Q: The target is the sulfur carrier protein ThiS from Betaproteobacteria.

Target sequence: MEIELNGVSRQISHGSSVADLVAALSLTGKALAVAVNREVVSSNRWHEHVLESTDRVDIVRAIGGG

Starting antibody Fv: VH: QVQLVQSGAEVKKPGASVKVSCKAFGYTFTDQLIHWVRQAPGQGLEWVGWIDPEDGETKYAQKFQGRVTMTRDTSISTAYMELSRLRSDDTAVYYCARGLMQRRRDALDVWGQGTMVTVSS VL: DIQMTQSPSSVSASVGDRVTIACRASQDIWYFVNWYQQRPGKAPQLLIYAADKLESGVPSRFSGSGSGTDFTLTINSLQPEDFATYYCQQYYKGTSTFGGGTKLEIK

Here is the predicted structure of the unmutated complex.
Amino acid sequence: MEIELNGVSRQISHGSSVADLVAALSLTGKALAVAVNREVVSSNRWHEHVLESTDRVDIVRAIGGG
Amino acid sequence: QVQLVQSGAEVKKPGASVKVSCKAFGYTFTDQLIHWVRQAPGQGLEWVGWIDPEDGETKYAQKFQGRVTMTRDTSISTAYMELSRLRSDDTAVYYCARGLMQRRRDALDVWGQGTMVTVSS
Amino acid sequence: DIQMTQSPSSVSASVGDRVTIACRASQDIWYFVNWYQQRPGKAPQLLIYAADKLESGVPSRFSGSGSGTDFTLTINSLQPEDFATYYCQQYYKGTSTFGGGTKLEIK
């Protein structure tokens, strides 16, 4: 299935959660902000947020929090 | 000019340790991973591991777990790889290379010149 | 560990030929594949990232494709400077593995 990640089309496995995407990118445990279709997804909800085809995902590493 | 500059060649005996340095220029050192990749003479590329210079997190290839330690000194923009209990099949060129974290890719777009480590009795 | 099986190990080709190099992952690694060129005595250079994205400054005769487990690098209309060794790299979930390499030699 295809998603847009930070403005670029990517092929990922069907049924993947936001947590799965963060793990695939090796960002687990990093301070991140994640939005799906312009709505923030809290880190405690990443495991239950299943991505759908054509979802727009934005991931930003939080710098100011250290 | 983005650049990675490594320490000079080393000759070691079996059982010793080696520490290779990699100094970064021309970018914010803490923004990107530093990977270490080695290549034995006439052989292919072998990934050793990476360090995140911001928080010091590391990940090592299973083959090197327990023998490799990667560190950094952010005050001098320098990454280090230490390999212990050397054996003759550790003879290789050791490269450091930069990954781009802002684009969440581990593509190695800038490489150091390589450091030859020779392990011989 | 995720294995990357790269084939062929070597290929002889002529200037102007089309060459395809394959890598197969031991599991689904989504799009997490890069391709590198290495000339003798030099550090590797990035060609393709994220399976199919061309790195800045790399000629358009290079292209990458694939997702999941099967990936290819294609070189259209080989040039003299393309005779080198090529490596795929997987980086799924933060570990990395290189393929065994493909040496491209002039026929």

A: Every structure and binding outcome discussed here is computed, not measured.

Q: Number each chain sequentially, with H: for heavy, L: for light and no prefix for the target. What is the verdict on H:W50Y with L:Y31W: tighter, looser or the same binding?

A: Tighter, by prediction. H:W50 only grazes S26, whereas tyrosine hydrogen-bonds to it. L:Y31 rests against R10 and I12, and the larger tryptophan also reaches the target's L5. The pose shifts, and L:W30 loses contact with D20. This comparison cannot divide the credit, and both changes carry forward.

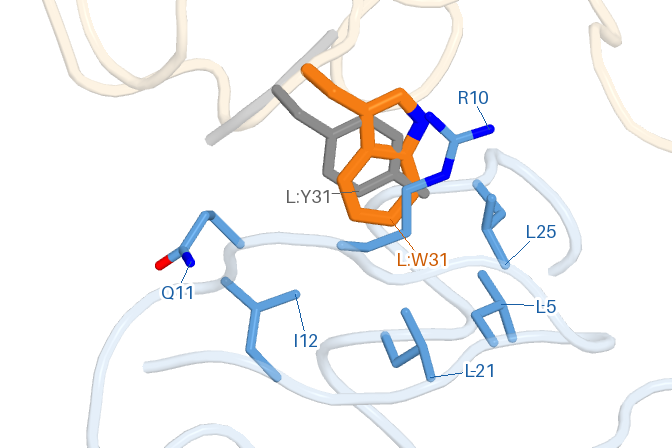
L:Y31W, with the old side chain gray, the new one orange, and target residues including L5, R10 and I12 blue. Here and below, any dashes link polar atoms that lie close in one sampled model; the text goes by what most predictions agree on, which may be fewer bonds.

Q: Does the H:Y50W variant bind less well than the best design so far?

A: Yes, it is predicted to bind less well. Restoring tryptophan trades the hydrogen bond to S26 for a glancing contact. Tyrosine is therefore preferred to tryptophan here and stays, though the cause could be either its hydroxyl or its smaller size.

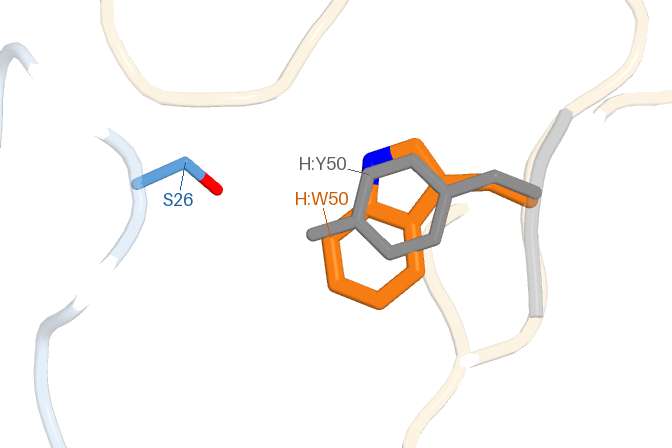
H:Y50W beside target residue S26.

Q: What happens to affinity when H:D52S and H:Q102K are introduced?

A: Predicted affinity falls sharply. H:D52 forms salt bridges with K30 and R61, while H:Q102 only brushes G65 and G66. The variant cannot be placed reliably on the target, so its contacts are unknown. Removing an acid and adding a base near a positive patch plausibly hurts, but neither change can be blamed individually. Both are dropped.

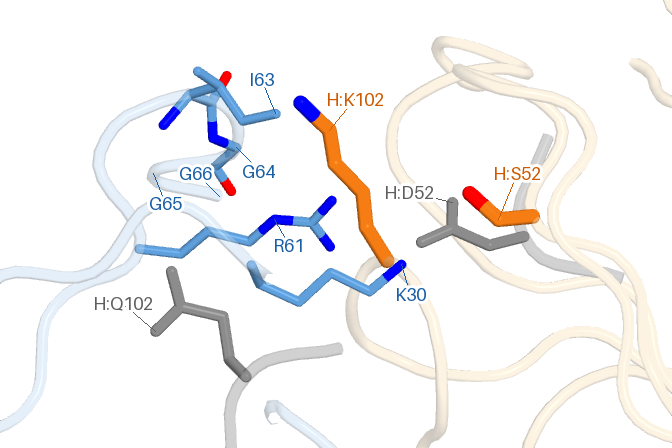
H:D52S and H:Q102K laid onto the earlier design's pose, with target residues including K30, R61, G65 and G66.

Q: What outcome would you anticipate from H:M101V?

A: Essentially no change in modelled binding. Methionine hardly reaches R61, and valine settles against it, but the closer contact brings no clear benefit. H:M101 stays.

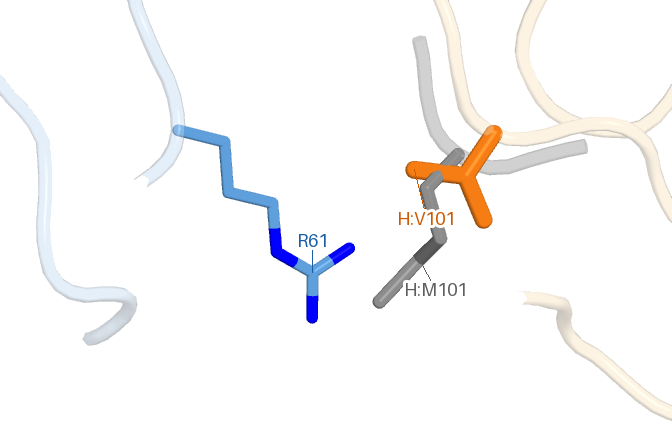
H:M101V beside target residue R61.

Q: Up, down or flat: binding after L:W30Y?

A: Far down, in the prediction. L:W30 lies across I12, S13, L21 and A24 and hydrogen-bonds to S13. With tyrosine, no dependable pose emerges. The likely reading is that a smaller aromatic ring cannot match the indole in covering this largely hydrophobic patch while presenting a polar group to S13. Tryptophan is kept.

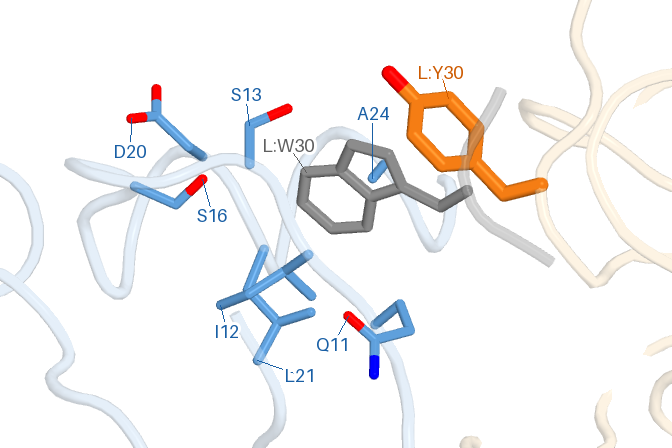
L:W30Y among target residues including I12, S13, L21 and A24.

Q: What is the verdict on H:K59H: tighter, looser or the same?

A: Looser, as computed. Lysine makes marginal contact with S26, and the shorter histidine holds no lasting contact with the target. So small a difference does not really explain the decline. H:K59 remains.

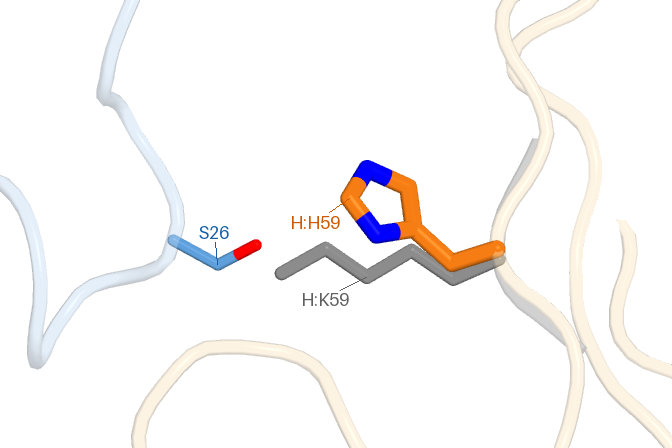
H:K59H near target residue S26.

Q: Does the variant with H:M101Q and L:W31Q bind less well than the best design so far?

A: Yes, weaker binding is expected. H:Q101 loses methionine's faint contact with R61. L:Q31 gives up tryptophan's packing against the target's L5, R10 and I12, instead touching Q11 and hydrogen-bonding to its backbone.

Elsewhere, H:D55 gains a salt bridge with R61, and L:K53 moves away from the like charge of R10 to meet V8 and the S9 backbone. The lost packing may outweigh these gains, though the paired changes leave that uncertain. Neither is kept.

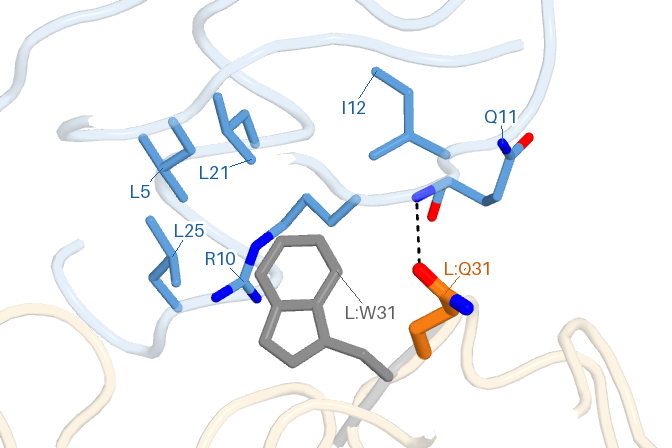
L:W31Q with target residues including L5, R10, Q11 and I12.

Q: What happens to affinity when H:R104D is introduced?

A: Computed affinity rises. In the best design so far, this arginine has no stable partner on the target, whereas aspartate forms a salt bridge with R10. Reversing the charge appears to turn an idle side chain into a complement for the target's arginine. H:D104 carries forward.

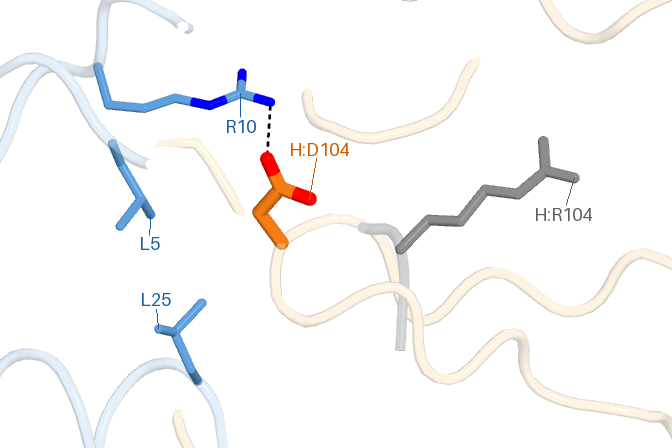
H:R104D, with the old binder laid onto the new pose, near target residues L5, R10 and L25.

Q: What would you anticipate from L:W31D?

A: An improvement in predicted binding. Tryptophan at this stage leans on the target's L5 and R10. Aspartate lies against R10 and Q11, makes a salt bridge with R10, and hydrogen-bonds to the Q11 backbone, including through its own backbone. Charge pairing and backbone bonding seem to suit this target strand better than bulk does.

Around it, H:D104 gains contact with L25, L:A50 meets R10 and L:W30 regains D20, while H:D31 on the other chain loses G65. L:D31 joins the best design so far.

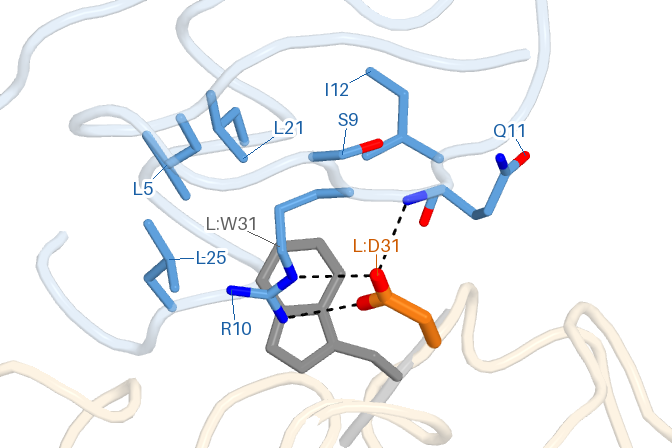
L:W31D with target residues including L5, R10 and Q11.

Q: Up, down or flat: binding after L:F32P with L:K93L?

A: Steeply down, by prediction. L:F32 covers A24 and L25 on the target's helix, and the L:K93 backbone hydrogen-bonds to that of A24. The variant has no trustworthy pose. Proline removes the aromatic ring and constrains the loop, whereas leucine could in principle keep a backbone bond. That makes proline the likelier cause, but it is not isolated. Both changes are discarded.

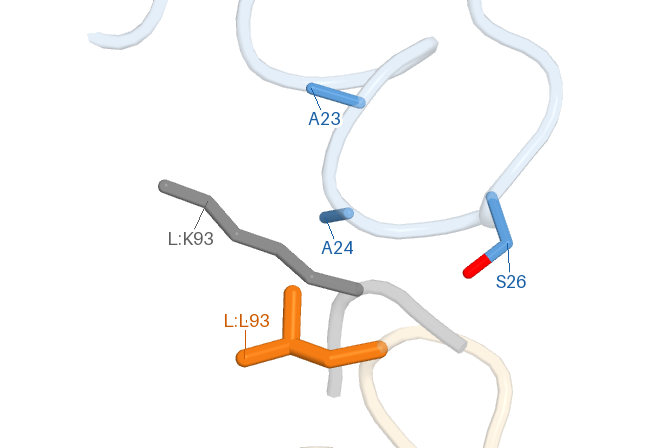
L:K93L beside target residues A23, A24 and S26.

Q: Your verdict on L:D31L: tighter, looser or the same?

A: Much looser, as modelled. Leucine is similar in shape to aspartate but has no charge to pair with R10. The complex becomes too uncertain to show whether the bonds to Q11 survive. This suggests that filling the space is not enough, and L:D31 stays.

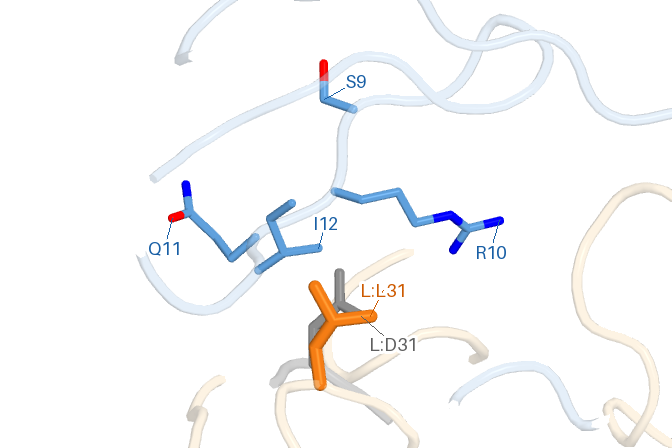
L:D31L with target residues S9, R10, Q11 and I12.

Q: Does the L:D31T variant bind less well than the best design so far?

A: Yes, far less well in the prediction. Threonine still touches Q11 but loses the salt bridge to R10 and the hydrogen bonds to the Q11 backbone. L:W30 also loses D20 and L:K53 its bond to S9, while H:M101 gains contact with R61. A small polar side chain apparently cannot stand in for the carboxylate, so aspartate is retained.

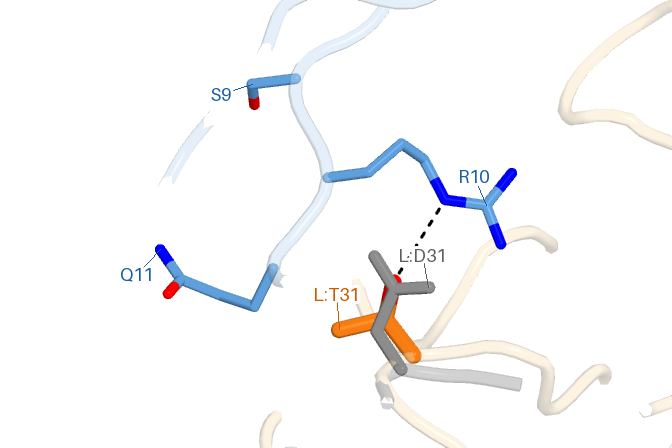
L:D31T with target residues S9, R10 and Q11.

Q: What happens to affinity with L:F32W and L:Y91M?

A: Expected affinity falls a long way. L:W32 keeps phenylalanine's contacts with A24 and L25 and extends to R10. L:Y91 hydrogen-bonds to R10, but methionine there only skims A24. H:D104 loses its salt bridge with R10 and its contact with L25, touching V8 instead, and H:R105 loses its bond to the S26 backbone.

New contacts from H:E54 and H:D55 to R61 do not make up the difference. The pair probably disrupts the polar network around R10, and neither change is kept.

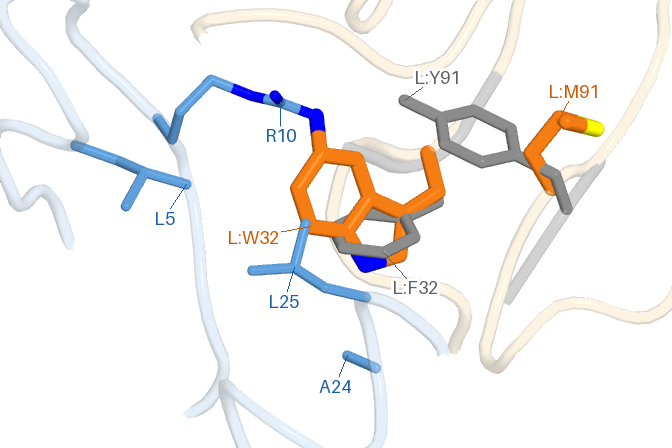
L:F32W and L:Y91M with target residues L5, R10, A24 and L25.

Q: What would you anticipate from H:D104Y with L:W30T?

A: A decline in computed binding. H:Y104 spreads over N6, L25, L27 and I59 and makes a backbone hydrogen bond to R10, but the salt bridge is gone. L:T30 touches Q11 and I12 and bonds to the Q11 backbone, surrendering tryptophan's hold on S13, S16, D20, L21 and A24.

H:R105 also loses its contacts with S26 and L27 and its closeness to the like-charged K30, while H:E54 meets R61. Either change could account for the decline, and both are dropped.

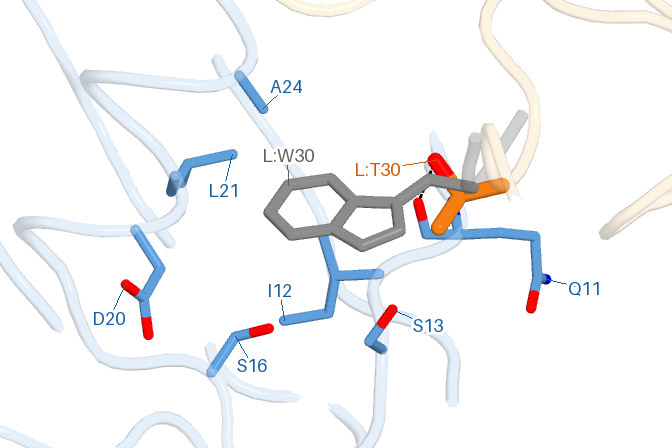
L:W30T among target residues including Q11, I12, S13, L21 and A24.

Q: Up, down or flat: binding after H:Y50Q?

A: About flat, by prediction. Glutamine loses tyrosine's hydrogen bond to S26 and finds no regular partner. That bond thus seems dispensable, and tryptophan's earlier disadvantage here may owe more to its bulk. H:Y50 stays.

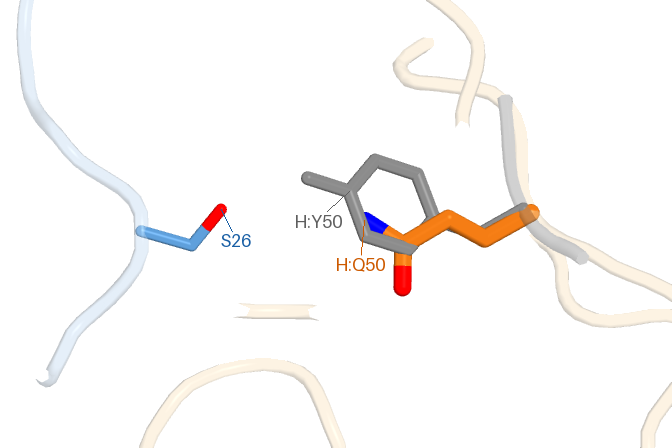
H:Y50Q near target residue S26.

Q: Which design comes out best overall?

A: The one carrying H:W50Y, H:R104D and L:Y31D, the last reached by way of tryptophan. It is predicted to bind far better than the start, with a confidently modelled interface.

Its sequence: VH: QVQLVQSGAEVKKPGASVKVSCKAFGYTFTDQLIHWVRQAPGQGLEWVGYIDPEDGETKYAQKFQGRVTMTRDTSISTAYMELSRLRSDDTAVYYCARGLMQRDRDALDVWGQGTMVTVSS VL: DIQMTQSPSSVSASVGDRVTIACRASQDIWDFVNWYQQRPGKAPQLLIYAADKLESGVPSRFSGSGSGTDFTLTINSLQPEDFATYYCQQYYKGTSTFGGGTKLEIK

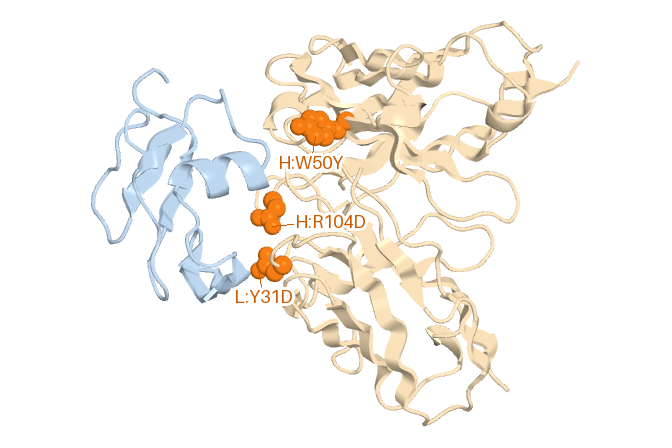
The final complex, with the target pale blue, the binder pale orange, and side chains that differ from the start as orange spheres.

Q: What does this target want from a binder?

A: The predictions favor acidic side chains facing its basic ones. Aspartates at H:104 and L:31 pair with R10, supported by a hydrogen bond from L:Y91, and L:D31 also bonds to the Q11 backbone. H:D52, H:D55 and H:E57 gather around K30, with H:D52 also reaching R61.

They also favor particular aromatics against the helix and its neighbors: tryptophan at L:30 across I12, S13, L21 and A24, and phenylalanine at L:32 on A24 and L25. L:Y92 and the L:K93 backbone add to the hold on A24. There is more latitude at H:50, which accepts tyrosine or glutamine, and at H:101, which accepts methionine or valine.

They disfavor shrinking L:W30, replacing L:D31 with leucine or threonine, and placing tryptophan at H:50 or histidine at H:59. Paired changes that remove H:D52, put proline at L:32 or disturb the partners of R10 also fare poorly. Extra contacts alone are no sign of better predicted binding, especially when a salt bridge to R10 is lost along the way.